The target is 6-pyruvoyl-tetrahydropterin synthase from Archaea.

Target sequence: MSTLEIDGGYAGIRFSACHFIPQHEKCSRLHGHSYIVRLRLEGEIGENGMIMDFVVLKKKLKEMIDEMDHAVLLPARSEIVKITAEEDSVLVDNCGKKYMFPRMDVRMLDVPTTTAEEMSKMMAEKLVNEIKIPENVRSLSVGLDEERGQTAWYTVVLQ

Starting minibinder: QKYKAIIIVQRFGNEIQAIIRYRKGNKYEVFTISAKDYEELYEIIEEFLKKHGLEDDYRLIKLR

Here is the predicted structure of the unmutated complex.
């Protein structure tokens, strides 16, 4: 069993975004992070001597996060955060805290909350669904740092 | 929410994604679809709206 890892901190796979976590003492206020994305693949070394091509993996990661960069991240599956849409704006009510964002500043995420744990899960599942993962790969994991030294990992088991 | 359904259309990775947040009874449900182009995506959206009786009470916003 071999491991392939991309450390976005060194590979330049990161994005800046802001969000809030409802009903949290401090994080319920709108705030931002410089997120670092990490990727791990575990599997057997393939016939070409690789688990999977790094160039392909980095390209797919960058394409995915480009749409999250410089955005307000909103939790589409939240039962607490009320989100409405108008012609040019997204209106948000977070437990009485009201926001209006230009539509171009918003990214909706298919998550119940924008925690690093839920975001890493969404990203891992999206990658598995979007890329052709070779049969020699047994698992794919996405790690997401909100700050240095703290990583939330989610693993999709393929085999 | 003002409409029974809010549809967010956005690019996400190599595809175009629609996130449909709609009222079902006293709760919201979310349905997420993806397509390779806008034409295919909008066809799926139209079919969803018709199937759920939402074609007269929705708002669609196209993001980035």
């Amino acid at each position: 069993m071999s491991t392939l890892e991309i450390d976005g901190g060194y590979a330049g796979i990161r994005f800046s975004a802001c969000h809030f976590i409802p009903q949290h003492e401090k994080c319920s206020r709108l705030h931002g992070h410089s997120y670092i994305v990490r990727l791990r693949l575990e599997g057997e070394i393939g016939e070409n001597g690789m688990i999977m091509d790094f160039v392909v993996l980095k390209k797919k990661l960058k394409e995915m996060i480009d749409e999250m960069d410089h955005a307000v991240l909103l939790p589409a599956r939240s039962e607490i955060v009320k989100i409405t849409a108008e012609e040019d704006s997204v209106l948000v009510d977070n437990c009485g805290k009201k926001y209006m964002f230009p539509r171009m500043d918003v990214r909706m995420l298919d998550v119940p909350t924008t925690t690093a744990e839920e975001m890493s899960k969404m990203m891992a599942e999206k990658l598995v669904n979007e890329i052709k993962i070779p049969e020699n790969v047994r698992s794919l994991s996405v790690g997401l740092d909100e700050e240095r030294g703290q990583t939330a990992w989610y693993t999709v088991v393929l085999q | 929410q003002k409409y029974k359904a809010i549809i967010i259309v956005q690019r996400f990775g190599n595809e175009i994604q629609a996130i449909i947040r709609y009222r079902k009874g006293n709760k919201y449900e979310v349905f997420t679809i993806s397509a390779k182009d806008y034409e295919e995506l909008y066809e799926i959206i139209e079919e969803f709206l018709k199937k759920h009786g939402l074609e007269d009470d929705y708002r669609l916003i196209k993001l980035r």

Every structure and change in binding described here comes from a computational model, and none is measured.

## Trial 1: Y3V

The prediction for Y3V is unaltered binding. The binder's Tyr3 sits in the N-terminal loop and only grazes the target's Ala85, while valine makes no lasting contact. The binder's Ile6 picks up a contact with the target's Thr84. The aromatic ring seems to contribute little, and the starting design remains the template, the best design so far.

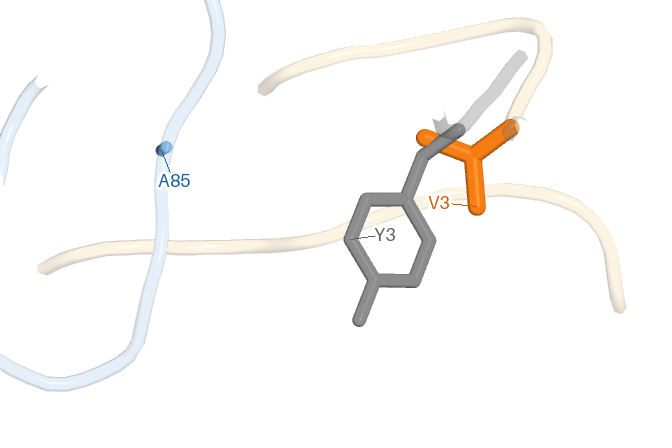
Y3V beside the target's Ala85, with the old side chain in gray, the new one in orange and target residues in blue. Here and below, any dashes link polar atoms that lie close in one sampled model; some don't hold up in repeat predictions, and the text doesn't count them.

## Trial 2: G13H+R21D+I61N

If we introduce G13H+R21D+I61N, we can expect much looser binding. In the template, the binder's Gly13 lies in a loop skimming the target's helices, Arg21 hydrogen-bonds to the target backbone at Ala76 and Ser78, and Ile61 rests against the target's Ala85, Glu86 and Arg103.

The model cannot place this variant reliably. Histidine may crowd the helices, aspartate cannot donate arginine's hydrogen bonds, and asparagine offers less nonpolar surface, but these effects cannot be separated. The template stays.

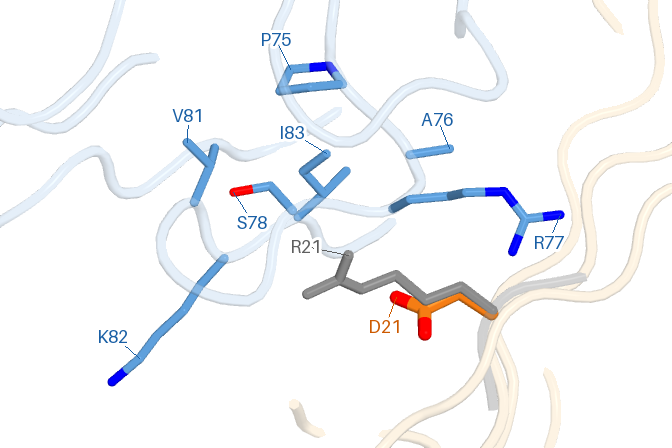
R21D with the target's Pro75 to Ser78 and Val81 to Ile83, the variant laid onto the earlier design's pose.

## Trial 3: E15N

The E15N variant comes out with no predicted gain or loss. Glu15, on the binder's second strand, lies near another negative charge, the target's Glu130. Asparagine replaces that repulsion with a hydrogen bond, and the binder's Thr32 settles against the target's Asp110. This looks favorable, so the contacts don't explain the flat result. The edit is not kept.

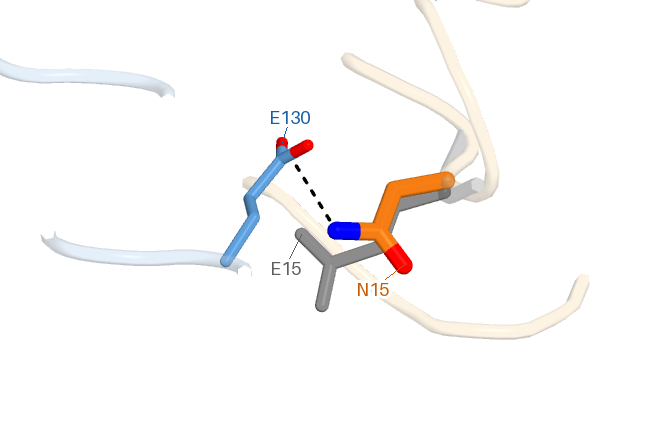
E15N next to the target's Glu130.

## Trial 4: K2R

Compared with the template, K2R is predicted to bind equivalently. Neither lysine nor arginine at this binder loop position holds a contact with the target, and the charge is the same. Elsewhere, the binder's Ile6 and Thr32 gain packing against the target's Thr84 and Asp110, to no apparent benefit. Lys2 stays.

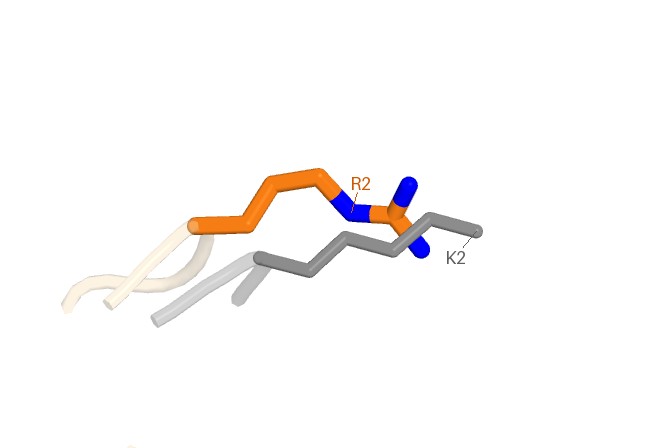
K2R, with no target residue close enough to be drawn.

## Trial 5: Q1M

For Q1M, the model reports essentially unchanged binding. The binder's terminal Gln1 brushes the target's Ile83, and methionine brushes Thr84 instead. A more hydrophobic side chain usually helps when it gets buried, which such a glancing contact probably doesn't achieve. The template is unchanged.

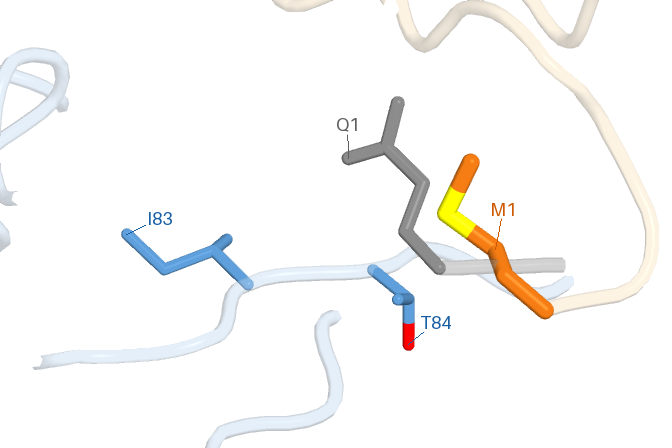
Q1M near the target's Ile83 and Thr84.

## Trial 6: R64Q

With R64Q in place, predicted binding holds steady. At the binder's C-terminus, Arg64 hydrogen-bonds to the backbone of the target's Glu67 and leans on Met104, but also sits near the positive Arg107. Glutamine makes only faint contact with the target's Arg103 and Met104. The lost interactions and the relieved repulsion may roughly cancel. Arg64 stays.

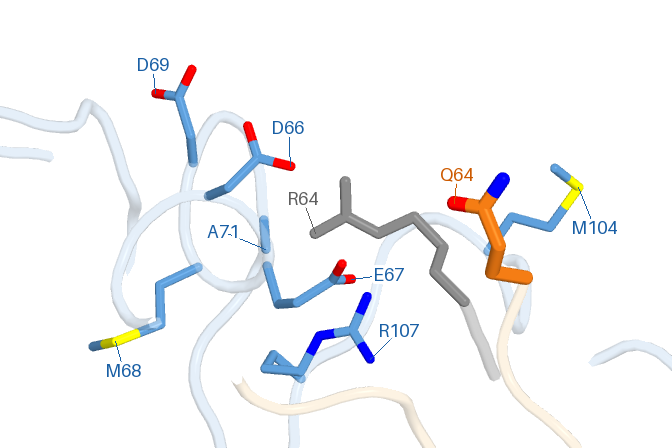
R64Q among target residues including Glu67, Met104 and Arg107.

## Trial 7: Q10Y

Q10Y is one to drop, with far worse predicted binding. Gln10, on the binder's first strand, lies against the target's Arg107 and Met108, hydrogen-bonding to Arg107 and to the Met108 backbone. With tyrosine, no trustworthy complex emerges. A plausible reading is that a large, rigid ring can neither fit here nor reproduce the amide's hydrogen bonds.

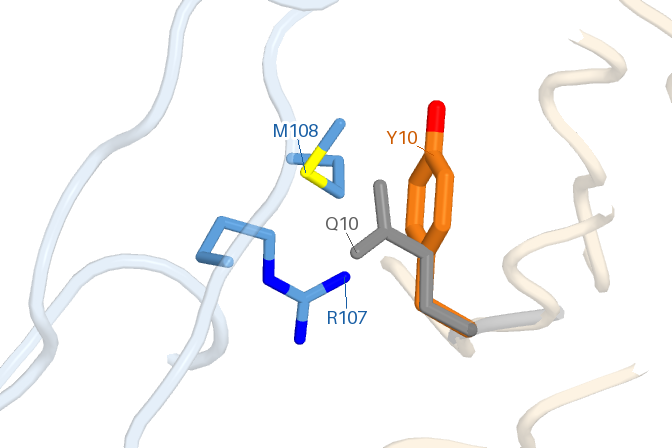
Q10Y by the target's Arg107 and Met108, the variant laid onto the earlier design's pose.

## Trial 8: Q10R

Against the template, the computed binding of Q10R is far worse. Again the binder loses the glutamine that engages the target's Arg107 and Met108, and the pose is uncertain. Arginine is flexible, but it is longer and would bring positive charge next to Arg107. Together with the tyrosine result, this suggests that the site needs glutamine's particular size and hydrogen-bonding pattern. Gln10 stays.

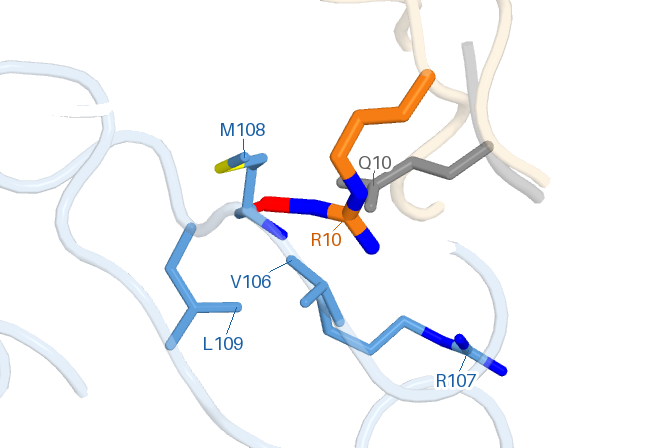
Q10R beside the target's Val106, Arg107, Met108 and Leu109.

## Trial 9: Q1R

The model gives Q1R about the same binding as the template. The light touch of the binder's Gln1 on the target's Ile83 disappears, and arginine finds no stable partner. The extra Ile6 and Thr32 packing seen with K2R returns, again without benefit. Position 1 appears tolerant of quite different side chains, and the edit is not carried forward.

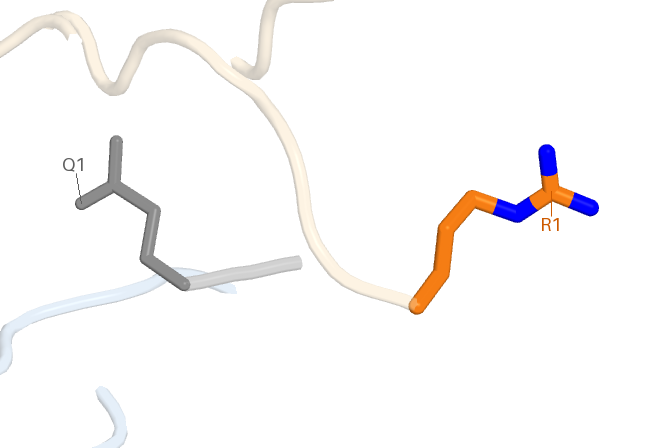
Q1R, with the old binder laid onto the new pose and no target residue close enough to be drawn.

## Trial 10: E15H+I19W+V30W

If we make E15H+I19W+V30W, the expected result is looser binding. In the template, the binder's Glu15 is near the target's Glu130, Ile19 on the second strand contacts the target's Ala76 and Met108, and Val30 on the third strand contacts the target's Arg77.

The variant has no dependable docking arrangement. Two tryptophans may overfill space that suits compact side chains, though no edit is isolated and the histidine could contribute. The template stays.

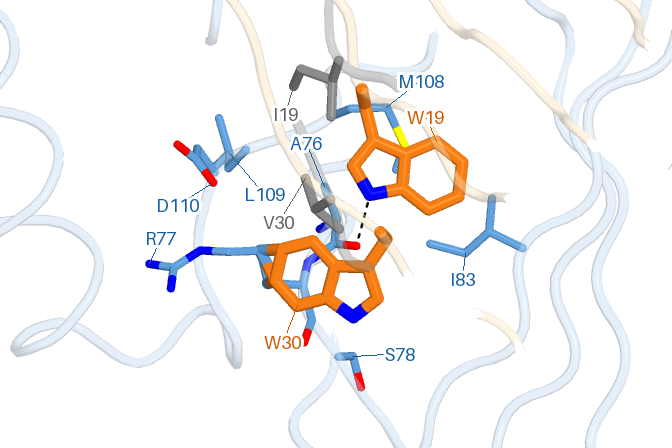
I19W and V30W facing target residues including Ala76, Arg77 and Met108.

## Trial 11: I61Q

The I61Q variant is a draw in predicted binding. On the binder's fourth strand, glutamine keeps isoleucine's contacts with the target's Ala85 and Glu86 but not Arg103. The binder's Leu63 gains a backbone hydrogen bond to that arginine and leaves the target's Val106, while the binder's Arg21 loses its bond to the target's Ser78. Position 61 seems to accept a polar side chain, but Ile61 is retained.

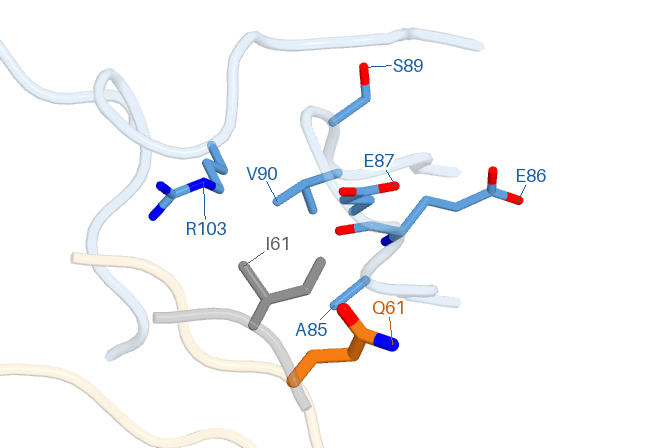
I61Q near target residues including Ala85, Glu86 and Arg103.

## Trial 12: I7V

Set against the template, I7V is predicted to bind far better. Neither isoleucine nor valine at this position on the binder's first strand makes a steady target contact, so the effect is presumably indirect.

The binder's Ile6 now lies against the target's Ile83 and Thr84, and the Gly13 backbone hydrogen-bonds to the target's Glu67. The binder's Glu15 is no longer close to the target's Glu130. In exchange, the binder's Gln10 loses its hydrogen bond to the target's Arg107, and Phe12 leaves the target's Met68.

Valine is one carbon smaller and also suits strands, so it may let the binder's sheet settle differently. The contacts alone don't account for so large a gain. This variant becomes the template.

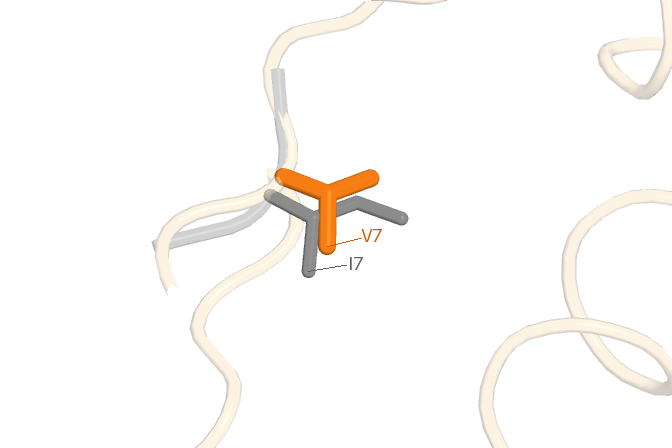
I7V, with no target residue close enough to be drawn.

## Trial 13: R21K

The prediction for R21K is impaired binding. In the new template, the binder's Arg21 hydrogen-bonds to the target backbone at Ala76, Ser78 and Val81. Lysine keeps the charge but misses Val81.

Backbone hydrogen bonds from the binder's Gly13 and Tyr28 to the target's Glu67 and Glu79 also go, and gains elsewhere, including the restored bond from Gln10 to the target's Arg107, don't compensate. Arginine's broad guanidinium group probably spans this target loop better than a single amine. Arg21 stays.

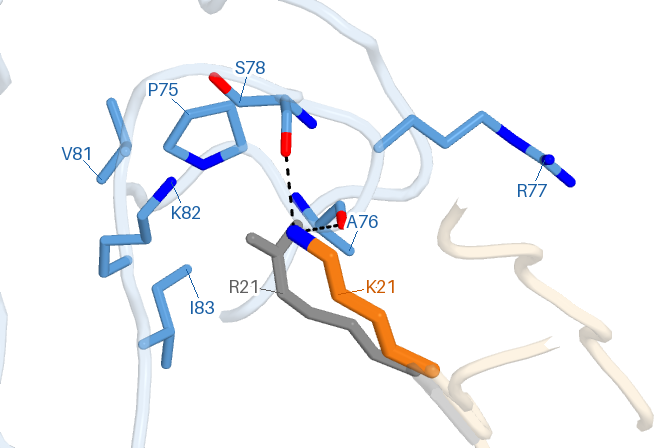
R21K against target residues including Ala76, Ser78 and Val81.

## Trial 14: I8F

If we introduce I8F, we can expect tighter binding. On the binder's first strand, Ile8 contacts only the target's Met108, whereas phenylalanine also reaches Ile83 and Val90. The binder's Leu63 joins in on Met108, while Ile6 gives up the target's Ile83 and Ala85. The ring likely covers a hydrophobic patch that isoleucine is too short to fill. The template now carries I7V+I8F.

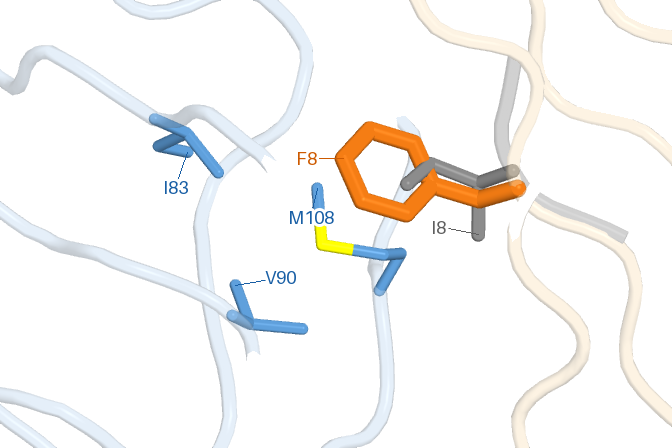
I8F with the target's Ile83, Val90 and Met108.

## Trial 15: Q10H+I19A+R64Q

Q10H+I19A+R64Q is a discard, with far worse predicted binding. In the template, the binder's Gln10 contacts the target's Arg107 and bonds to the Met108 backbone, Ile19 also lies against Met108, and Arg64 bonds to the target backbone at Glu67 and Asp69.

The model finds no convincing placement for the variant. R64Q alone is neutral on the earlier template, so suspicion falls on histidine at the sensitive position 10 and on the packing lost with alanine, though neither is tested alone. The template stays.

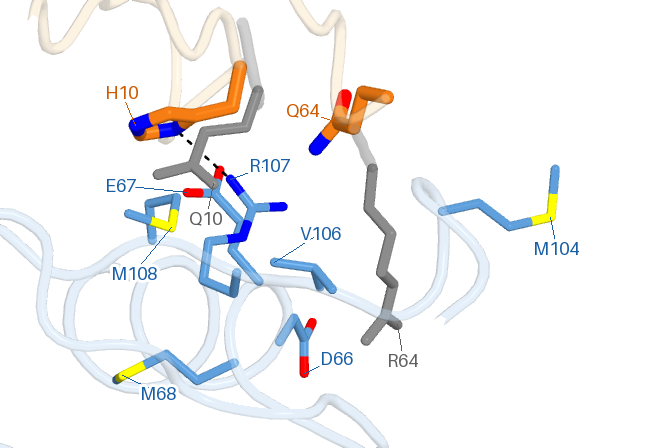
R64Q and Q10H with target residues including Glu67, Met104, Arg107 and Met108.

## Trial 16: S34D+D37S+R59K

Compared with the template, S34D+D37S+R59K is predicted to bind better. On the binder's third strand, Ser34 has no steady partner, but aspartate forms a salt bridge with the target's Lys126, as the binder's Glu15 now does too. Loop position 37 makes no lasting contact either way.

On the fourth strand, Arg59 only skims the target's Ala85, Glu86 and Glu87, whereas lysine lies against them and hydrogen-bonds to the Glu87 backbone. The binder's Ile61 also reaches the target's Asp88. Charge pairing and closer packing could both help, but the credit can't be divided. All three edits are kept.

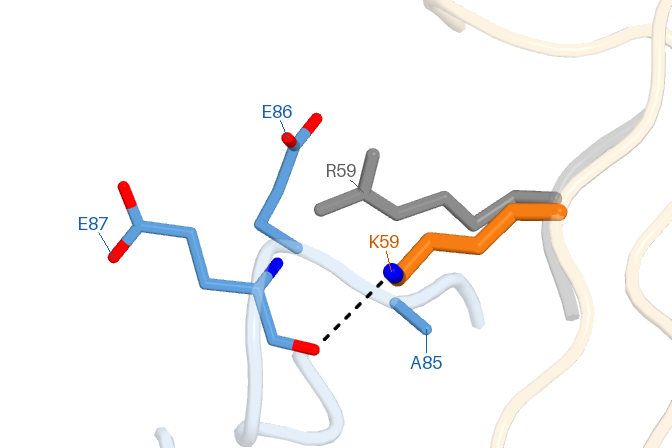
R59K alongside the target's Ala85, Glu86 and Glu87.

## The resulting design

The best design overall carries I7V+I8F+S34D+D37S+R59K. It is predicted to bind far better than the start, with a confidently modelled interface.

Final sequence: QKYKAIVFVQRFGNEIQAIIRYRKGNKYEVFTIDAKSYEELYEIIEEFLKKHGLEDDYKLIKLR

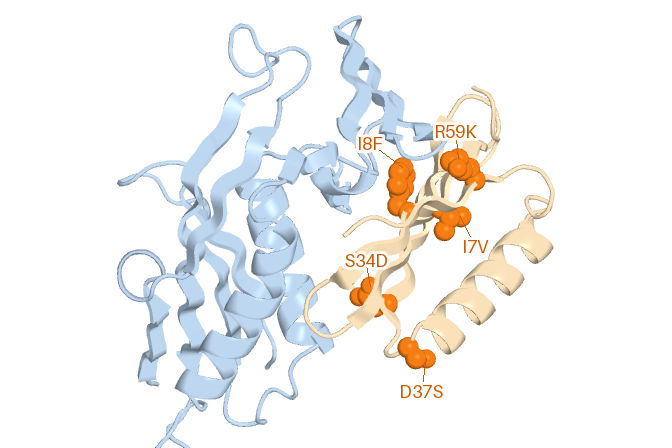
The whole final complex, with the target in pale blue, the binder in pale orange and side chains that differ from the start as orange spheres.

## What this target wants

The predictions favor a binder sheet centered on the target's Arg107 and Met108. Binder position 10 prefers glutamine, with its hydrogen bond to the Met108 backbone. Position 8 benefits from phenylalanine reaching toward the target's Val90, while Ile19 and Leu63 add nonpolar contact around Met108. Valine is strongly favored over isoleucine at position 7, despite making no steady contact itself.

Around that center, the target's loop from Ala76 to Val81 prefers arginine at binder position 21. The binder's Phe12 rests on the target's Met64, Met68 and Lys126 in the final model, though it is never varied. Acidic residues at binder positions 15 and 34 pair with Lys126, and Lys59 fits against the target's Ala85 to Glu87, with Asp34 and Lys59 supported only as part of a combined change.

The predictions argue against tyrosine or arginine at binder position 10, lysine at 21 and, more tentatively, tryptophans at 19 and 30. The single edits tried at positions 1 to 3, 15, 61 and 64 make little predicted difference.